# Antibody substitutions against an XRE-family regulator

The target is a transcriptional regulator with an XRE-family helix-turn-helix domain, from *Pseudochelatococcus contaminans*. Its site combines two helical stretches with neighboring loops.

Target sequence: MITPTQSKMARAALDWSIRDLARQAAVGVSTVTRFENGQGEPIPATVQAIKLALEAEGIRFTEHGVEMPALGGNDE

Starting antibody Fv: VH: EVQLVESGGGLVQPKGSLKLSCATSGFTFSDHYMHWVRQAPGKDLEWVARINIEYVGYATYYAASVKDRITISRDDSQSMLYLEMNSLRSEDTAMYYCVRSVLGRGGQVMAFWGQGTTLTVSS VL: EIQMTQTTSSLSASLGDRVTISCRASQDISKFLNWYQQQPDGAVKLLIYYTNKLHSGVPSRFSGSGSGTDYSLTITNLEQEDIATYFCQQRFMLPYTFGGGTKLEIK

Modelled complex:
């Protein structure tokens, strides 16, 4: 499962609001807010939906952070 | 320099099959989501298909108008994108563009387009 | 599917003018809106992504704005090279859809 910090890092990389992530993951805005603030027990299916929405844009999750391989190098 | 070169277009009969190719160079092909977009003569652009990268299992997505007749695929070792089209119809007549996606602010963006290859389905 | 409407199909303007091209989505697309330029020879280039972000190499005389369902592309100091067809595209949800385009001509 990705962590609250990893979700915040991925959103920042995409310049997404919490609302943007919620809409892309098909979950509630309050659900994303609670997850990212570390509030309550995370529901595994909800965390997976958030992860998949972020990965669909090309975010890669590492053990403690995020990568965006499509942005770098002489590829651009 | 970045290049996307489509090929394999031409004249085909209805219900025929065709495989379009896109040869790419000048970037790390395996890091990029890829698309096909088409434009019928005098008509709007229509997104056709997307294929993701290995990290997400090469997930594929299709417009409803072409689902079950079209297969998008890629060969990362050769830096090639493909579109296999079956059961061709007159409405498939179009210019087909190979499109490289990049991750930008806001998400994936269809940023780099090839010159296109023309498919004509005879009536 | 989300329909994208560009009500102006053709626009004539003079060199040096300011022009604005409109695009409307059939539902809220949360600023997931891109603008493309198609040259007369068919070549397509990205101009603006995520409503108002300039793609690398695009002149600053291009700008985008909007929210919800209503978006616009503005070109200032119109130049000869700006003769093209401009179309919007939503990437809020699949299938991605394009507007019908606005052909810009210099009078």
């Amino acid at each position: 499962m990705i962590t609250p910090t990893q979700s915040k890092m991925a959103r920042a990389a995409l310049d997404w609001s919490i609302r943007d992530l919620a809409r892309q993951a098909a979950v509630g805005v309050s659900t994303v807010t609670r997850f990212e603030n570390g509030q309550g027990e995370p529901i595994p299916a909800t965390v997976q939906a958030i992860k998949l929405a972020l990965e669909a844009e090309g975010i890669r999750f590492t053990e403690h952070g995020v990568e965006m391989p499509a942005l770098g190098g002489n590829d651009e | 320099e970045v290049q996307l070169v489509e090929s394999g277009g031409g004249l085909v009969q209805p219900k025929g099959s065709l495989k379009l190719s896109c040869a790419t160079s000048g970037f790390t092909f395996s890091d990029h989501y890829m698309h096909w977009v088409r434009q019928a003569p005098g008509k709007d652009l229509e997104w056709v298909a997307r294929i993701n990268i290995e990290y997400v299992g090469y997930a594929t997505y299709y417009a409803a108008s072409v689902k079950d007749r079209i297969t998008i695929s890629r060969d990362d070792s050769q830096s090639m994108l493909y579109l296999e089209m079956n059961s061709l119809r007159s409405e498939d007549t179009a210019m087909y563009y190979c499109v490289r996606s990049v991750l930008g602010r806001g998400g994936q963006v269809m940023a780099f387009w090839g010159q296109g290859t023309t498919l004509t389905v005879s009536s | 599917e989300i329909q994208m409407t560009q009500t102006t199909s053709s626009l004539s303007a003079s060199l040096g003018d300011r022009v604005t091209i409109s695009c409307r989505a059939s539902q809220d697309i949360s600023k997931f809106l891109n603008w493309y330029q198609q040259q007369p020879d068919g070549a397509v280039k990205l101009l603006i992504y995520y409503t108002n972000k300039l793609h690398s190499g695009v002149p600053s005389r291009f700008s985008g704005s909007g929210s919800g369902t209503d978006y616009s592309l503005t070109i200032t100091n119109l130049e000869q090279e700006d003769i093209a067809t401009y179309f919007c595209q939503q990437r809020f949800m699949l299938p991605y859809t394009f507007g019908g385009g606005t052909k810009l001509e210099i009078k």

All structures and outcomes here are computed, and none rests on a binding measurement. H: and L: mark the antibody's heavy and light chains, each numbered sequentially; residues without a prefix belong to the target. Each variant is built on and compared with the working design, the best so far.

## L:S30N

L:S30 in CDR-L1 hydrogen-bonds to R23. With asparagine there, the antibody is predicted to bind more weakly. The longer side chain still touches R23 but hydrogen-bonds to D20 instead, apparently a poor trade.

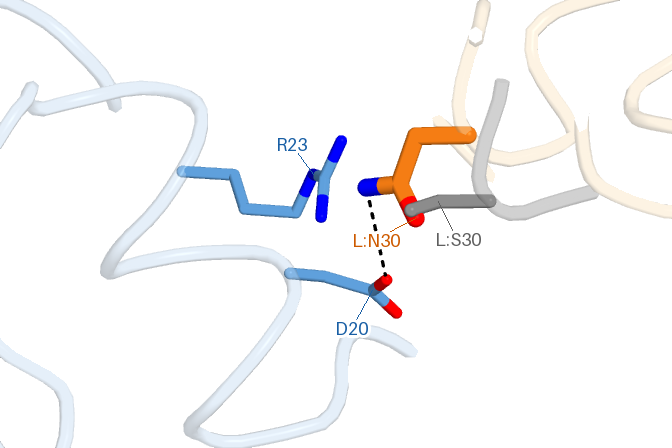
L:S30N beside D20 and R23, with the old side chain gray, the new one orange and target residues blue. These views use one predicted model apiece and draw its polar contacts as dashes; a bond that most other predictions lack is treated as absent in the text.

## H:Y33K + H:G107R + H:Q108M

H:Y33 in CDR-H1 hydrogen-bonds to the backbone of E55, A56 and G58. In CDR-H3, H:G107 grazes L14, W16 and E57, while H:Q108 hydrogen-bonds to E57. The result is a large predicted loss, with no reliable placement of the antibody. Arginine may overcrowd the glycine's space, but the three effects cannot be separated.

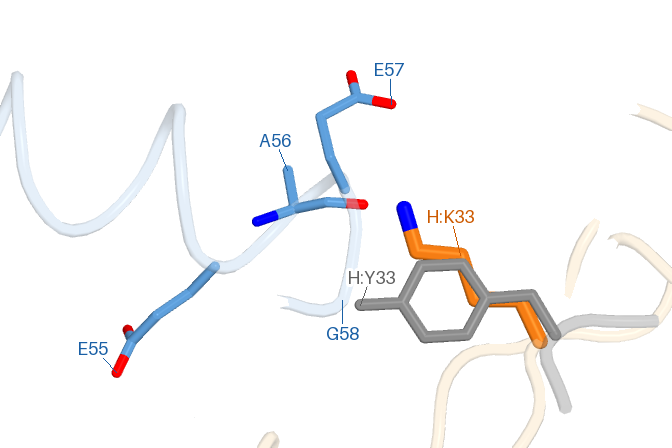
H:Y33K near E55, A56, E57 and G58, with the variant laid onto the earlier design's pose.

## L:F32Y

L:F32 in CDR-L1 rests against W16, D20 and Q24. Tyrosine comes out far behind in the prediction, and the binding geometry becomes uncertain. The only addition is a hydroxyl, which suggests a snug site with no room or bonding partner for it.

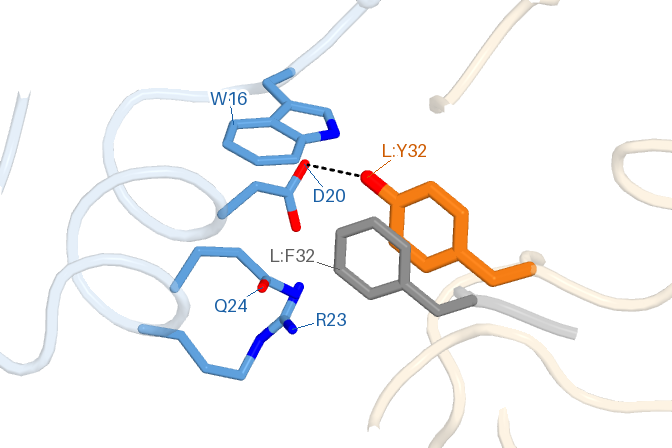
L:F32Y among W16, D20, R23 and Q24.

## L:D28N + L:F32Y + L:Y50K

L:D28 in CDR-L1 forms a salt bridge with R23, L:F32 contacts W16, D20 and Q24, and L:Y50 in CDR-L2 hydrogen-bonds to D20 and the D15 backbone. This variant is predicted to bind much more weakly and yields no trustworthy complex. L:F32Y does the same alone, so little can be inferred about the other substitutions.

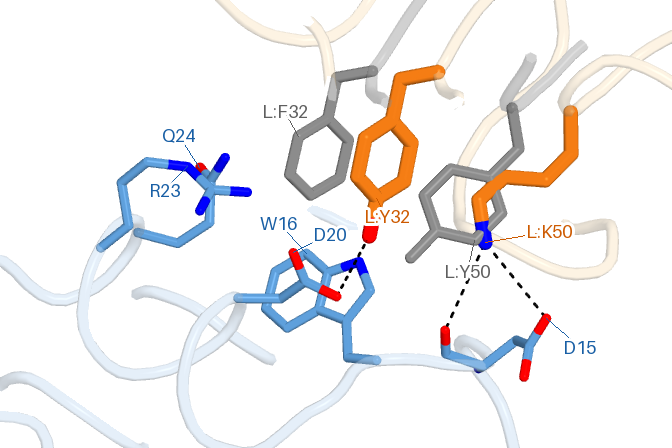
L:F32Y and L:Y50K with D15, W16, D20, R23 and Q24.

## H:G26T + H:F27V + L:F92D

H:G26 and H:F27 in CDR-H1 make no lasting target contact. L:F92 in CDR-L3 lies against R23, and its backbone hydrogen-bonds to Q24. Predicted binding is essentially unchanged. L:D92 adds a salt bridge with R23 and a hydrogen bond to Q24, but L:D28 and L:S30 lose their salt bridge and hydrogen bond to R23. The arginine seems merely to change partners, and the starting antibody remains the working design.

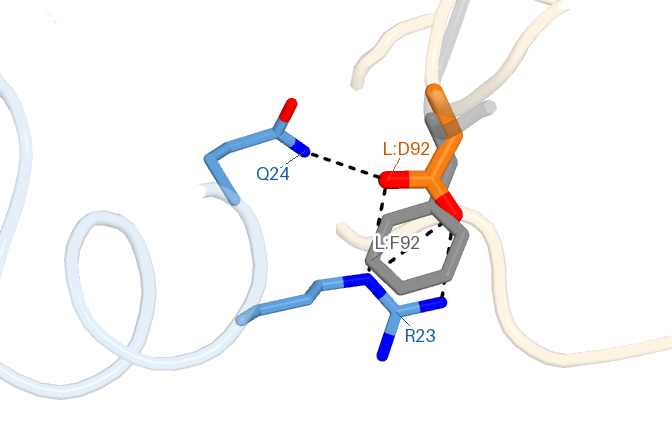
L:F92D beside R23 and Q24.

## H:Y33I

H:Y33 sits against A56 and hydrogen-bonds to the backbone of E55, A56 and G58. Isoleucine gives a predicted gain and enters the working design. It only brushes A56 and G58, so the contacts do not explain the improvement. Perhaps a compact hydrophobic residue fits more easily than the ring.

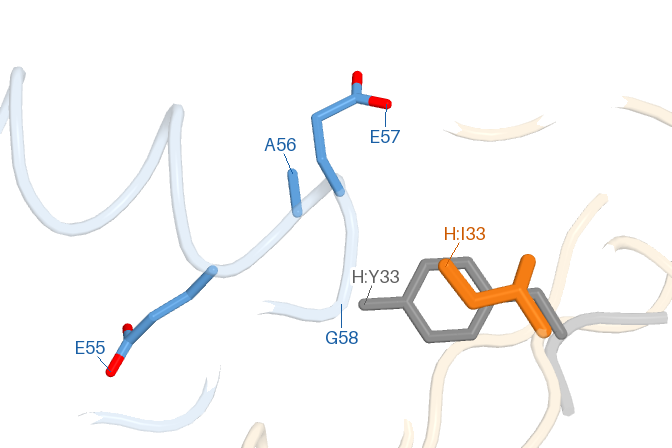
H:Y33I beside E55, A56, E57 and G58.

## H:G107V

H:G107 makes faint contact with L14, W16 and E57. Valine brings a large predicted loss and leaves the complex poorly defined. As with the earlier arginine, the loop may lack space for a side chain or need a backbone shape that favors glycine.

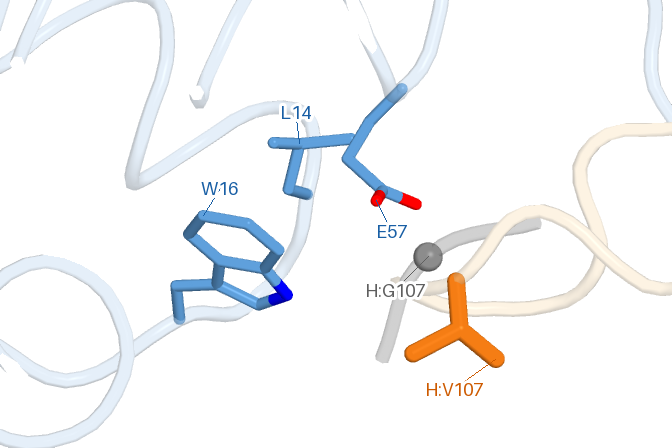
H:G107V near L14, W16 and E57.

## H:Y55R + L:F32L + L:F92L

H:Y55 in CDR-H2 lies along E55 and R60, hydrogen-bonding to E55 and the F61 backbone. L:F32 touches W16 and D20, and L:F92 touches R23. The combination comes out behind in the prediction.

H:R55 bonds to the I59 backbone but brings positive charge close to R60. L:L32 falls out of regular contact, while L:L92 keeps its predecessor's contacts. The salt bridge from L:D28 to R23 and the hydrogen bond from L:Y50 to D20 also disappear. Repulsion and lost aromatic packing are both plausible causes.

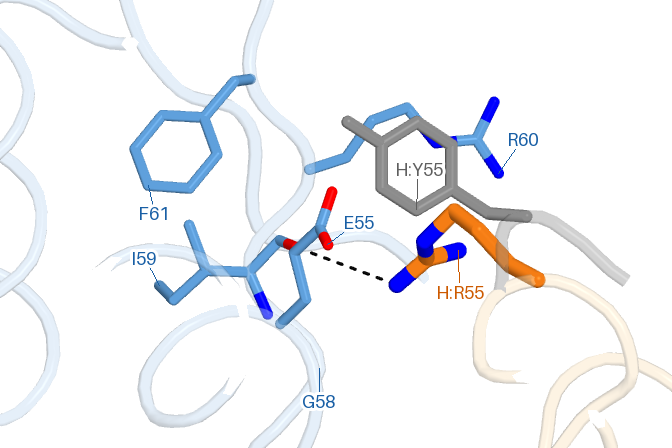
H:Y55R with E55, G58, I59, R60 and F61.

## L:Q27I + L:F92L

L:Q27 in CDR-L1 has no persistent target contact; L:F92 meets R23 and bonds to Q24 through its backbone. The pair is predicted to bind more tightly, and both are carried forward. L:I27 grazes R23 and L:L92 preserves the old contacts. L:Y50 regains its hold on D15, and L:D28 exchanges its R23 salt bridge for a backbone hydrogen bond. The light chain may settle better, though neither substitution can be credited alone.

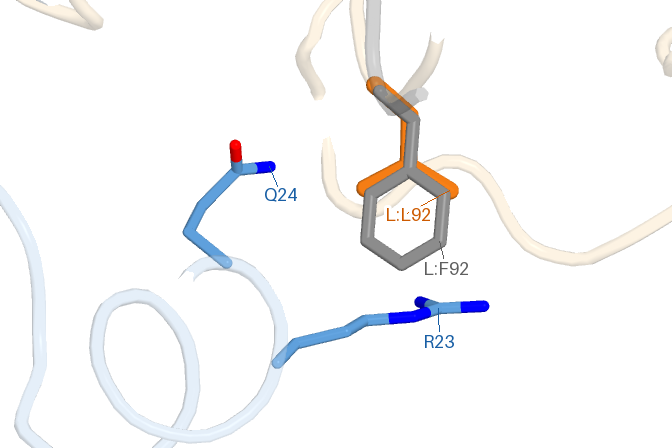
L:F92L next to R23 and Q24.

## H:L103A + L:I27L

H:L103 in CDR-H3 nestles against L14 and M68, with backbone hydrogen bonds to A70 and G72. L:I27 just reaches R23. Together the substitutions produce a predicted loss. H:A103 touches M68 and L71 but gives up L14 and those backbone bonds, and L:Y50 loses its packing against D15. Since L:L27 still grazes R23, the likelier cause is that alanine underfills a hydrophobic patch.

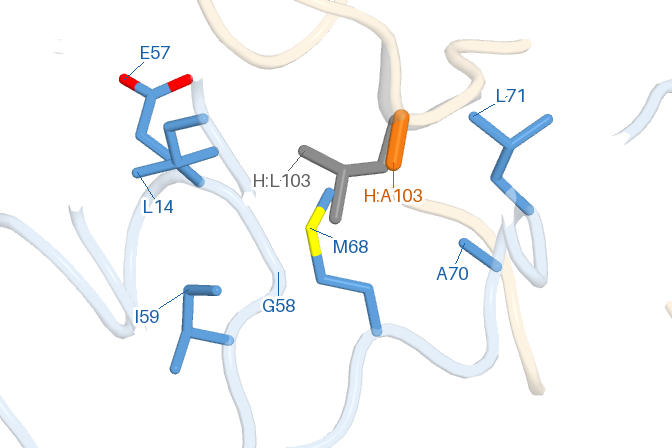
H:L103A among L14, E57, G58, I59, M68, A70 and L71.

## H:G104K + L:I27Y + L:S30R

H:G104 in CDR-H3 does not consistently touch the target, L:I27 skims R23, and L:S30 hydrogen-bonds to it. The variant falls far behind in the prediction. H:K104 only brushes G72 and G73, and L:Y27 loses contact. L:R30 forms a salt bridge with D20 but sits near the like-charged R23. Backbone bonds from H:L103 to G72 and L:D28 to R23 vanish. Together with L:S30N, this suggests that reaching D20 does not repay disturbing R23, although the other substitutions may contribute.

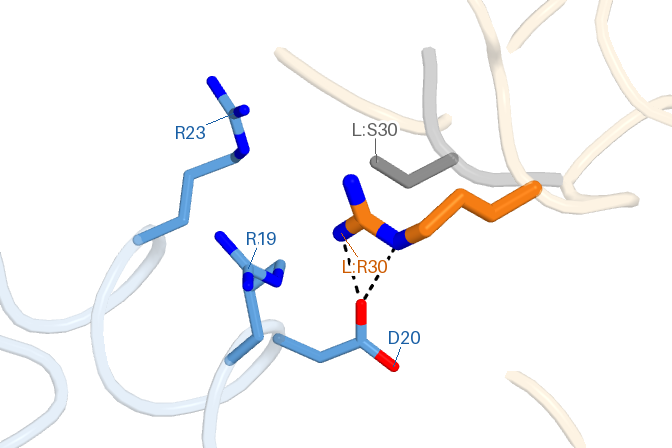
L:S30R near R19, D20 and R23.

## H:L103I + H:G104R + H:Q108S

H:L103 contacts L14, M68, A70 and G72, H:G104 has no regular partner, and H:Q108 bonds to E57 through both side chain and backbone. This set comes out ahead in the prediction and becomes the working design.

H:I103 lies against G58, M68 and A70. H:R104 forms a salt bridge with D75 in the acidic tail, which lysine did not do in the previous variant. H:S108 retains the backbone bond to E57. Elsewhere, L:D28 recovers its R23 salt bridge and L:Y50 lets go of D15. Pairing with the tail while keeping hydrophobic bulk at H:103 could explain the gain, but no substitution is isolated.

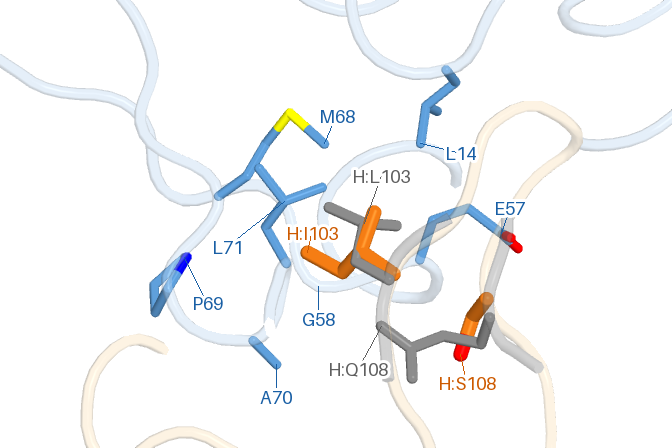
H:L103I and H:Q108S with L14, E57, G58, M68, P69, A70 and L71.

## H:V109T

H:V109 in CDR-H3 stays clear of the target. With threonine, the design is predicted to bind more weakly. The new residue also makes no lasting contact, but others shift: H:I33 meets E57, while packing of L:S30 against R23 and L:Y50 against D20 is lost. The effect is probably indirect, perhaps because valine supports the loop's shape.

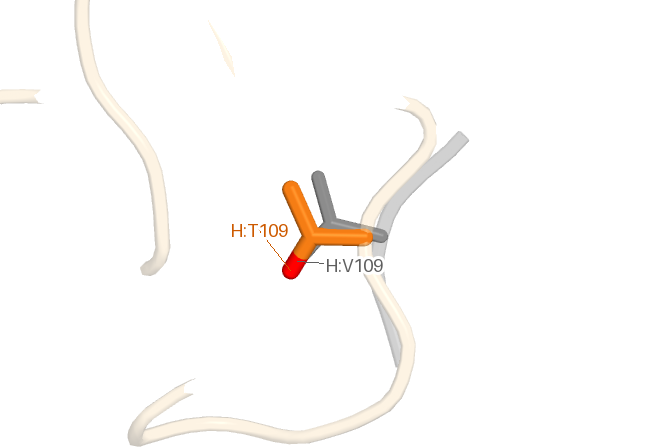
H:V109T, with no target residue close enough to be drawn.

## H:G106V + L:L92F

The backbone of H:G106 in CDR-H3 hydrogen-bonds to L14 and W16, and L:L92 leans on R23. A large predicted loss follows, with no dependable binding arrangement. Earlier designs accommodated L:F92, so suspicion falls on valine obstructing the loop's close approach.

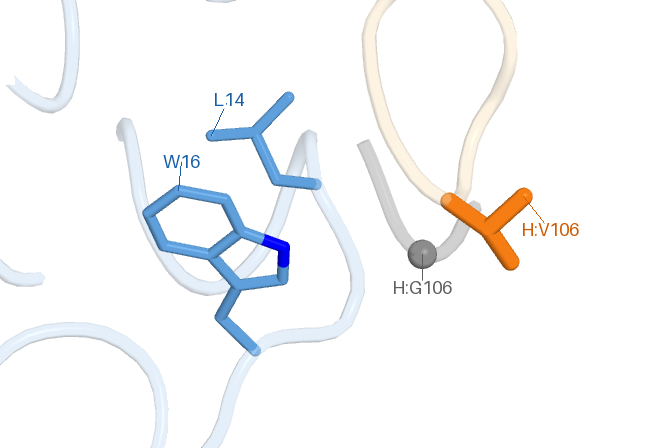
H:G106V beside L14 and W16.

## H:S101A

H:S101 in CDR-H3 lightly touches A70. Alanine comes out about level in the prediction and is not retained. It makes the same faint contact, suggesting that the hydroxyl contributes little.

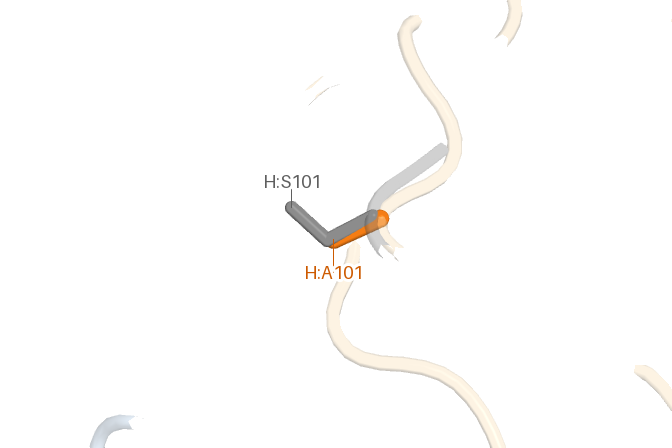
H:S101A, with no target residue near enough to be shown.

## The resulting design

The best design carries H:Y33I + H:L103I + H:G104R + H:Q108S + L:Q27I + L:F92L. It is predicted to bind much more tightly than the starting antibody, with a confidently modelled interface.

Final sequence: VH: EVQLVESGGGLVQPKGSLKLSCATSGFTFSDHIMHWVRQAPGKDLEWVARINIEYVGYATYYAASVKDRITISRDDSQSMLYLEMNSLRSEDTAMYYCVRSVIRRGGSVMAFWGQGTTLTVSS VL: EIQMTQTTSSLSASLGDRVTISCRASIDISKFLNWYQQQPDGAVKLLIYYTNKLHSGVPSRFSGSGSGTDYSLTITNLEQEDIATYFCQQRLMLPYTFGGGTKLEIK

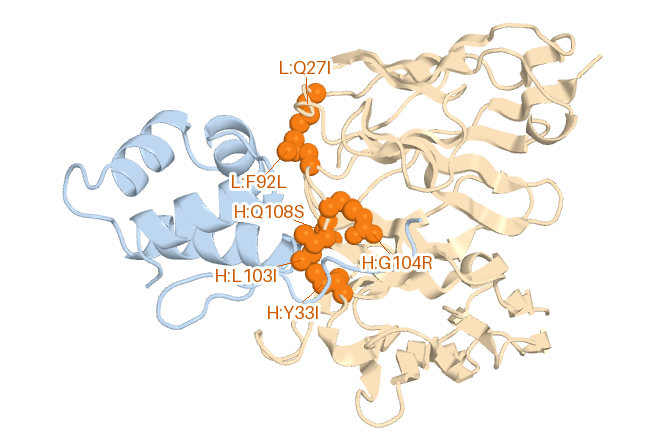
The whole final complex, with the target pale blue, the antibody pale orange and side chains that differ from the start as orange spheres.

## What this target wants from a binder

In CDR-H3, the predictions favor a sizeable aliphatic residue at H:103 against M68, arginines at H:104 and H:105 facing D75 and D15, and glycines at H:106 and H:107 near L14 and W16. Serine suffices at H:108, and valine is preferred to threonine at H:109. Along E55 to F61, they favor isoleucine at H:33 and keeping tyrosine at H:55.

On the light chain, they favor phenylalanine at L:32 against W16, and surrounding R23 with L:D28, a small hydrogen-bonding L:S30 and the paired L:I27 and L:L92. L:Y50 and L:R91 supply modelled partners for D20 and E57.

The predictions argue against bulk at H:106 or H:107, a hydroxyl on the L:32 ring and, less certainly, positive charge beside R23 or R60. New polar bonds that displace existing ones show no predicted benefit here.